Minibinder edits against the flagellar rod protein FlgB

The target was FlgB, a rod protein of the bacterial flagellar basal body. Its site was largely helical, with a nonpolar patch bordered by charged and polar side chains.

Target sequence: MDKSIKILEKVMDICTYRQKILASNIANADTPNYKAKDINFQEELKKAAESHNAEYKVIEAPTTMPNRDGNTVNIEVEMTKLAETMLMYNGATQLFSTRIRMLKDAIKGGR

The starting binder, a 64-residue miniprotein, was: MKTEKEIEEDKQAMRDVALILLVVANILEDMADNITKNPDVKKYYYMKVKQHRKVAKELLEEAS

Co-folded model of the target and the binder:
Amino acid sequence: MDKSIKILEKVMDICTYRQKILASNIANADTPNYKAKDINFQEELKKAAESHNAEYKVIEAPTTMPNRDGNTVNIEVEMTKLAETMLMYNGATQLFSTRIRMLKDAIKGGR
Amino acid sequence: MKTEKEIEEDKQAMRDVALILLVVANILEDMADNITKNPDVKKYYYMKVKQHRKVAKELLEEAS
């Protein structure tokens, strides 16, 4: 019960962190020599399920071959990653709300 | 050394993560099938659908 709430909060935190990275990639799509960055989303989710307290590991994650300017950002793929992350965040938020409601019902005798 | 209660809480956390992955996979598959026209986006979505379903299956097996 308590761990399920904590894991869902962690999933929301992972998603928020990733959104900031993806927004930075998009803002730098025209920046010479900029390398698209990401986190290993699946690895961070597994660590959250196992209750690890690890910092997020930011990696280079090119979404296109380097152009003439050395930039590896494909804006359409970055936007796709952002949409995926927002869906993950929404799913975690909904389950979090459900778990909070179940906890309140258990305290009140199942209401 | 984990207690029986701690083991069951770990299993519930695995089920919660798996549920998120399965729901997201279903949405991405629907978007890839019915909404997006861009082949690079379709390719990314189908790759993620397969990956999310694989990880979710592994988590559910571990939680069983």

All structures and binding effects described here were computed, and none was measured.

At the start, the binder's first helix laid I20, V24 and I27 over the nonpolar patch around target L87 and M88, while binder D10 and D16 paired with target K3 and R99. Its second helix surrounded target E84 with Y44, K48 and H52. Each variant was built from, and compared with, the best design so far, called the current lead. Edits always refer to binder residues.

1. I20W was predicted to destabilize the complex. In the first helix, I20 had rested against target M88, G91, A92 and L95. The variant could not be placed reliably on the target, so the contacts of the tryptophan were unknown, but its rigid double ring may have been too large for this patch.

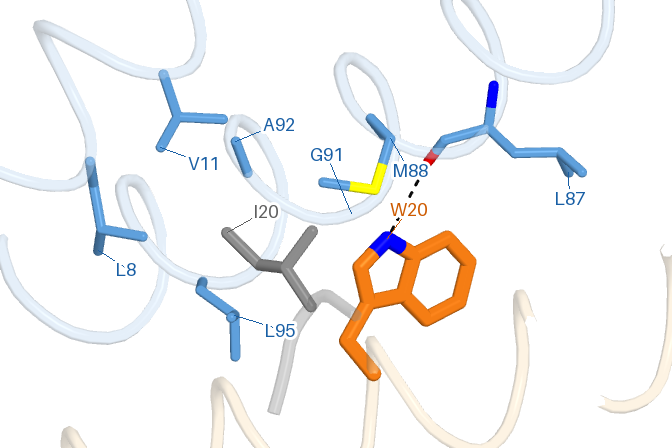
I20W near target M88, G91, A92 and L95, with the old side chain in gray, the new one in orange and target residues in blue. Dashes in these pictures mark polar contacts in a single prediction; the description keeps to bonds found in a majority of the models.

2. The combination of Q12W, V17I, I20M and V24W came out behind in the prediction. Binder Q12 and V17 had only grazed the target, whereas I20 and V24 had covered the surface around target M88. No dependable binding arrangement emerged. Crowding of this helix face was plausible, although no single edit could be blamed.

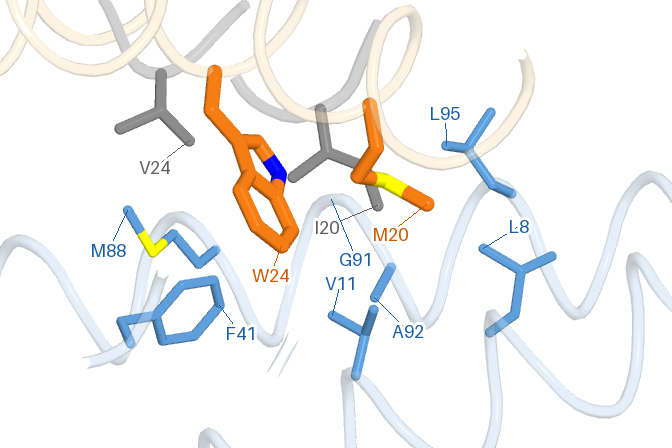
I20M and V24W beside target M88, G91, A92 and L95.

3. Predicted binding was reduced by D16E with I20V. Binder D16 had formed a hydrogen bond to target S4 and a salt bridge to target R99. The new geometry was uncertain, but glutamate would have shifted the charge outward, and the smaller valine may have underfilled the nonpolar patch.

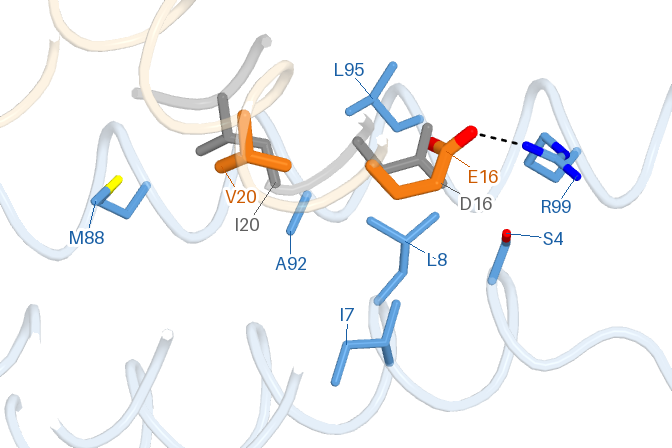
I20V and D16E with target S4, M88, A92 and R99.

4. D16E alone was also predicted to be deleterious. The edit preserved the charge that had faced target S4 and R99, yet left the binder without a well-defined position. This suggested that the shorter reach of aspartate mattered as well as its charge.

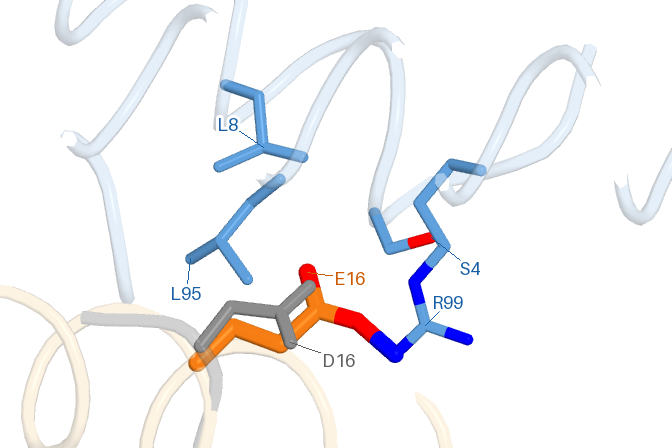
D16E beside target S4, L8, L95 and R99.

5. V41Y with H52T came out behind the current lead. In the second helix, V41 had lain against target T80, while H52 had hydrogen-bonded to target E84 and touched target M88. The modelled complex was unreliable. Tyrosine may have been too bulky at the first position, or threonine too short at the second.

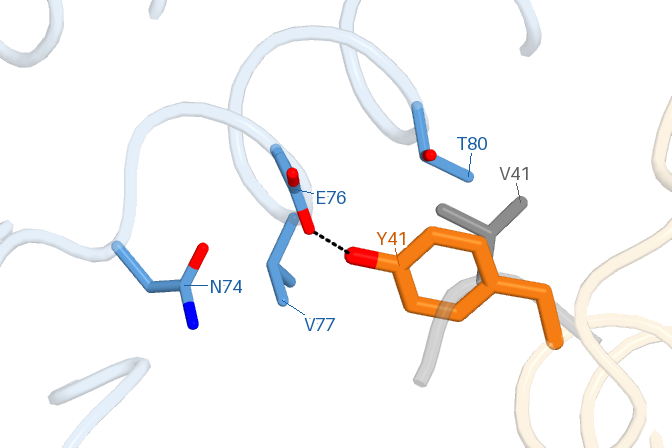
V41Y near target N74, E76, V77 and T80.

6. Together, L21Y and H52R were predicted to destabilize the complex. Binder L21 had only brushed target M88, which binder H52 also contacted. Arginine could in principle have replaced the histidine's hydrogen bond to target E84 with a salt bridge, but no trustworthy structure supported this. Either larger side chain may have fitted poorly.

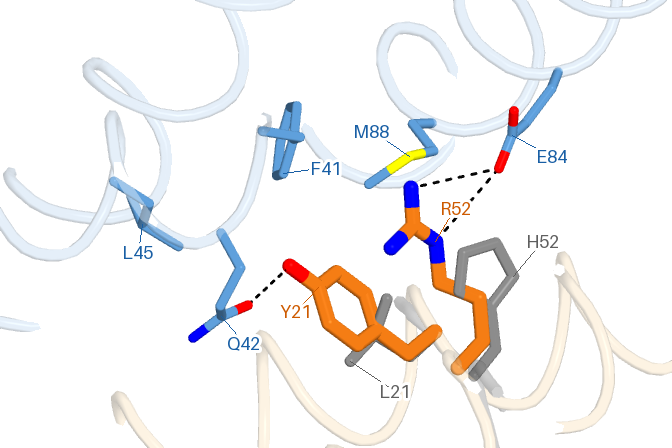
L21Y and H52R with target F41, Q42, E84 and M88.

7. With E9D and Y44E, predicted binding was reduced. Binder E9 had made marginal contact with target K3, whereas Y44 had lain across target T80, K81 and E84 and hydrogen-bonded to the last. The new contacts could not be established. Losing the ring and placing an acid near target E84 was a likely cost, though the edits were not separated.

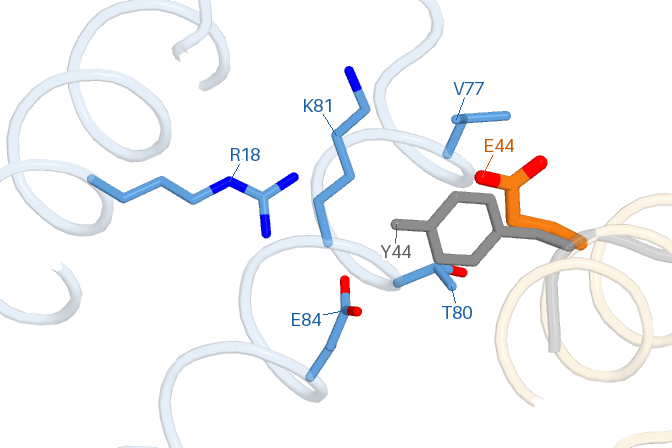
Y44E among target R18, T80, K81 and E84.

8. I20L was predicted to stabilize the complex, and this variant became the current lead. Leucine kept the contacts with target M88, G91 and A92 but gave up target L95. Nearby, binder A13 gained contact with target K3 and a backbone hydrogen bond to target S4, and binder V17 met target I7. Binder L19, V24 and H52 lost their packing against target L95, L87 and M88, respectively. Leucine matches isoleucine in size but branches farther from the backbone, so its shape probably let the helix settle differently.

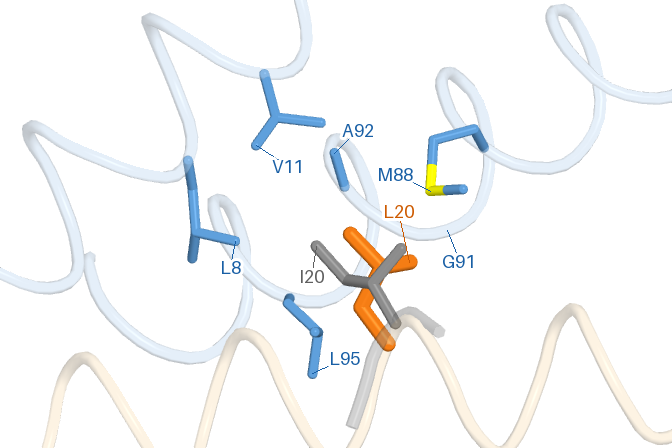
I20L beside target M88, G91, A92 and L95.

9. E6R with N38E came out far behind in the prediction. Binder E6 had scarcely reached target K3, and N38, in the loop between the helices, had hydrogen-bonded to target E76. Although the variant had no reliable placement, each edit could have brought like charges together: arginine near the target lysine, and glutamate near the target glutamate.

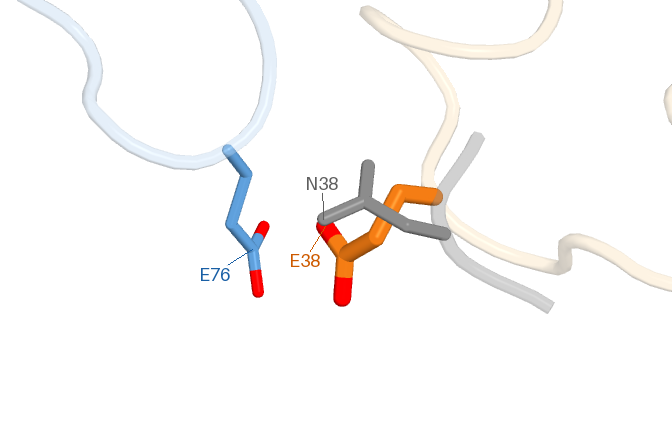
N38E beside target E76.

10. The set D10A, L28F, V41I and Y45E was predicted to be strongly deleterious. Binder D10 had paired with target K3, L28 had touched target E84, and V41 and Y45 had both met target T80. No clear binding mode remained. Removing the salt bridge or adding an acid near target E76 could each have contributed.

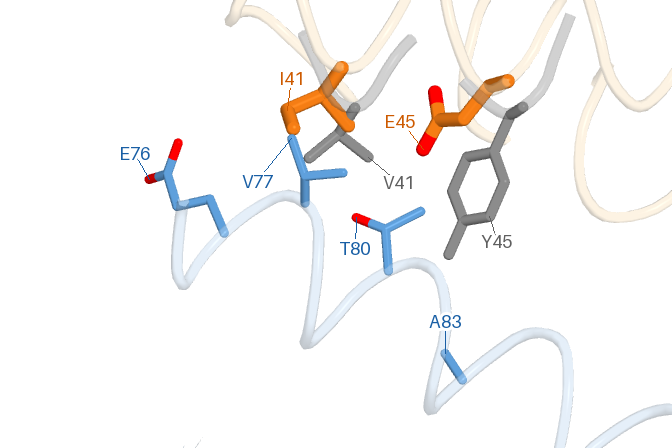
V41I and Y45E with target E76, V77, T80 and A83.

11. L28H greatly reduced predicted binding. This first-helix leucine had rested against target E84, at the edge of the nonpolar patch. The contacts of the histidine were unresolved, but the result suggested that an aliphatic side chain suited the position better than a polar ring, even beside an acid.

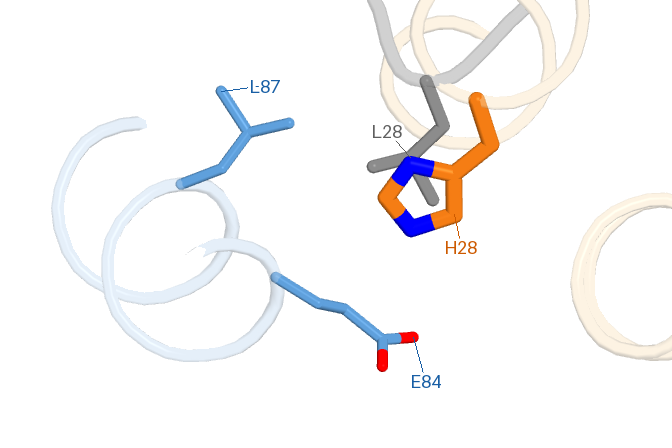
L28H near target E84 and L87.

12. Y45L with H52F came out far ahead in the prediction, and both edits were carried forward. Binder L45 kept the tyrosine's contact with target T80. Binder F52 gave up the histidine's hydrogen bond to target E84 and lay against target M88, a favorable type of pairing between an aromatic ring and methionine. Elsewhere, binder V24 regained target L87, V41 reached target V77, and D40 hydrogen-bonded to target N74. Better nonpolar packing was a reasonable explanation, but the share of each edit was unknown.

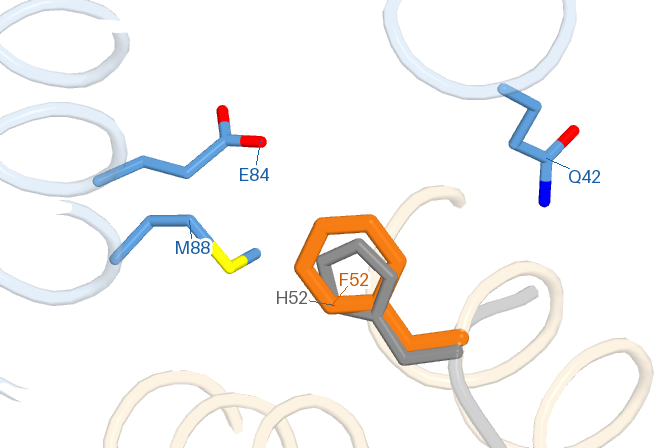
H52F with target Q42, E84 and M88.

13. I27R, L28D, V41H and Q51H were together predicted to destabilize the complex severely. Binder I27 had contacted target L87, L28 target E84, and V41 target E76, V77 and T80, while Q51 had hydrogen-bonded to target Q42. The variant could not be positioned with confidence. Charged or polar groups were probably costly at the nonpolar positions, and the aspartate may also have repelled target E84.

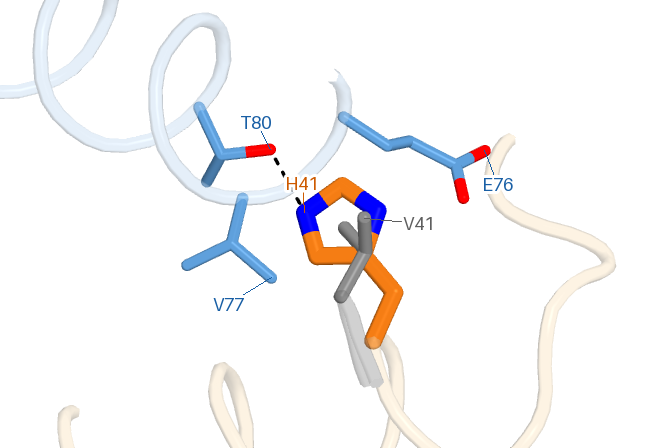
V41H beside target E76, V77 and T80.

14. Predicted binding was sharply reduced by L28F, N38S, Q51M and F52M. Binder F28 touched target L87 as well as E84, and S38 hydrogen-bonded to target E76, which N38 by then hardly reached. However, binder M51 lost the hydrogen bond to target Q42, and M52 made no lasting contact where phenylalanine had met target M88. Binder A13 also lost its bond to target S4, and V17 and Y44 their packing against target I7 and E84. These losses apparently outweighed the gains.

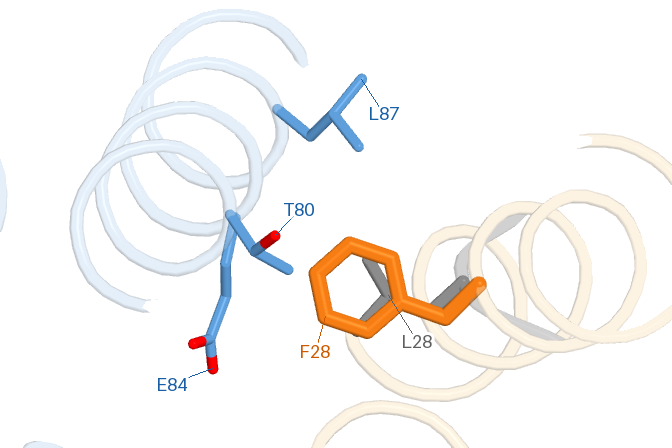
L28F near target T80, E84 and L87.

15. The variant carrying E9D, L19S, K50R and Q51S showed improved predicted binding and became the current lead. Binder D9 stayed against target K3 and added a hydrogen bond to the backbone of target M1. Binder S51 preserved the hydrogen bond to target Q42 without the glutamine's packing. Binder S19 gave up a faint contact with target L95, and position 50 had no stable contact before or after. The added hydrogen bond may have helped, but it was not tested alone.

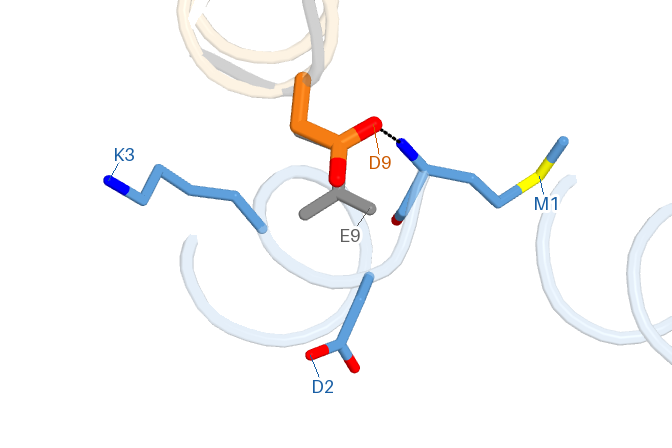
E9D with target M1, D2 and K3.

16. D10W, A13E, D16Y and V24M came out far behind as a group. Binder W10 and Y16 lay against target I7 and L8, respectively, in place of the salt bridges to target K3 and R99. Binder E13 hydrogen-bonded to the backbone of target I7 and L8, and M24 added contact with target E84. The hydrogen bonds to target S4 and M1 disappeared, and binder I27 left target L87. The new contacts seemed a poor exchange for the polar network.

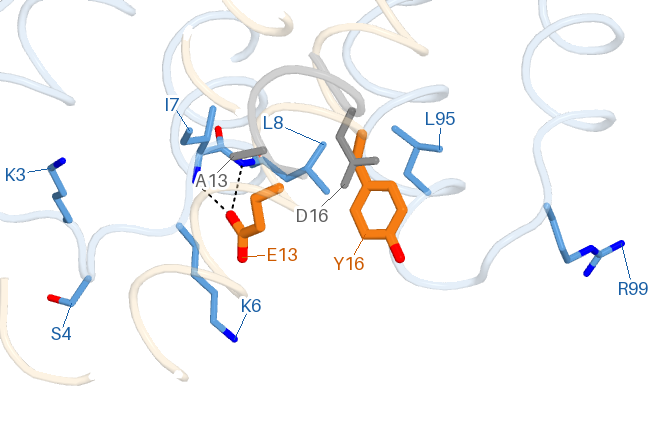
A13E and D16Y among target K3, S4, I7, L8 and R99.

17. A13Q with F52L was predicted to be highly deleterious. Binder Q13 spread over target S4, I5, I7 and L8 and bonded to the S4 backbone, while L52 kept contact with target M88. Binder L20 and L21 gained contact with target L95 and F41. However, binder D9 lost its bond to target M1, D10 lost its salt bridge to target K3, and K48 approached the like charge of target R18. The larger glutamine may have displaced the target's N-terminal segment, although loss of the ring at binder position 52 could also have mattered.

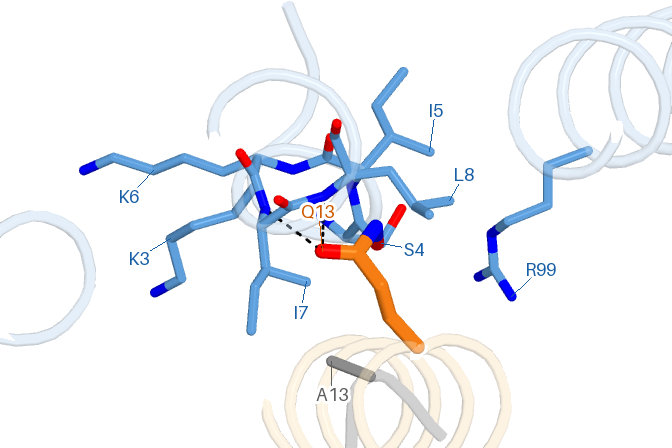
A13Q beside target K3, S4, I5, I7 and L8.

18. Combining A13Q, D16P, L20Q and D40P was predicted to destabilize the complex markedly. Binder A13 and D16 had bonded to target S4, L20 had occupied the nonpolar patch, and D40 had bonded to target N74. No credible arrangement was obtained. Proline lacks the backbone NH used in helical hydrogen bonds and may have distorted the binder, while glutamine would have been a poor match for the patch.

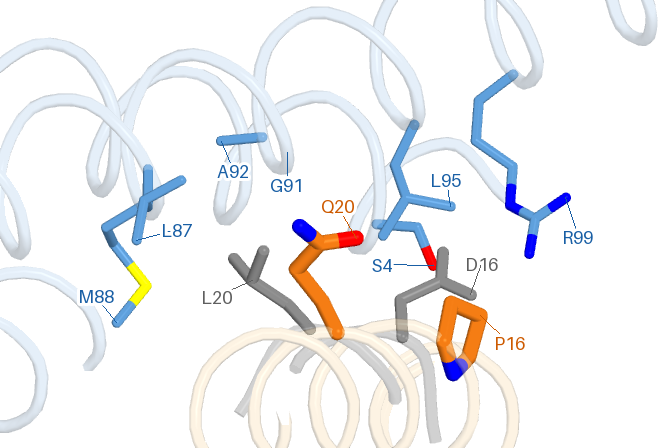
L20Q and D16P, with the variant overlaid on the earlier design's pose, near target S4, M88, A92 and R99.

19. D10G reduced predicted binding. The aspartate had lain against target K3 and formed a salt bridge with it, whereas glycine hardly reached it. Binder F52 gained contact with target E84, which did not compensate. This single edit supported a role for the charge pair, although glycine may also have loosened the first helix.

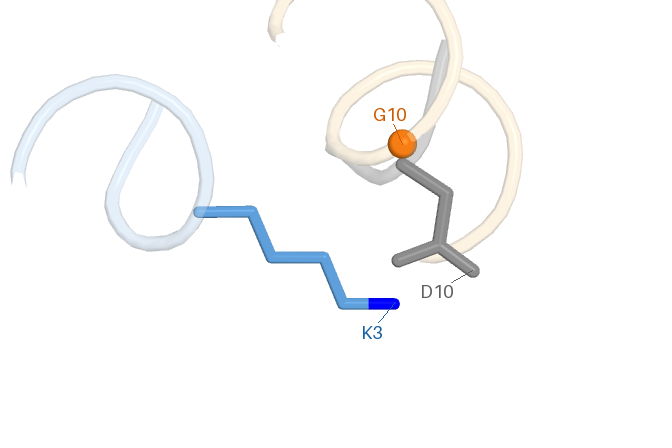
D10G beside target K3.

The best design overall was variant 15, which carried E9D, L19S, I20L, Y45L, K50R, Q51S and H52F. It came out far ahead of the starting binder in the prediction, and its interface was modelled with confidence.

Final sequence: MKTEKEIEDDKQAMRDVASLLLVVANILEDMADNITKNPDVKKYLYMKVRSFRKVAKELLEEAS

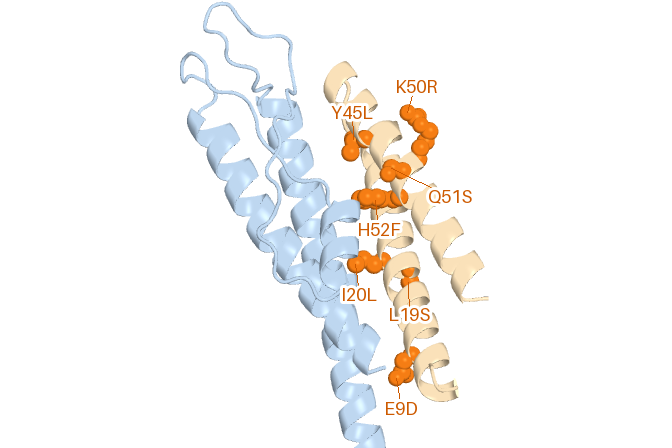
The final complex, with the target in pale blue, the binder in pale orange and side chains that differ from the start as orange spheres.

At the center of this site, the predictions favored medium-sized aliphatic side chains: binder L20, V24, I27 and L28 over target E84, L87, M88, G91 and A92. Single edits supported leucine over isoleucine or tryptophan at position 20, and over histidine at position 28. Phenylalanine at binder position 52, against target M88, was favored jointly with leucine at position 45.

Around that center, the predictions favored short acidic side chains, with binder D10 facing target K3 and D16 facing target S4 and R99. Evidence from combined edits was also consistent with keeping binder D9, a small A13, V41, Y44 against target E84, and a hydrogen-bonding partner for target Q42 at position 51. The predictions disfavored variants that put bulky or polar groups into the first helix's nonpolar face, acids near target E76 or E84, or proline or glycine at helical contact positions. Extra contacts did not rescue variants that gave up the salt bridge to target K3.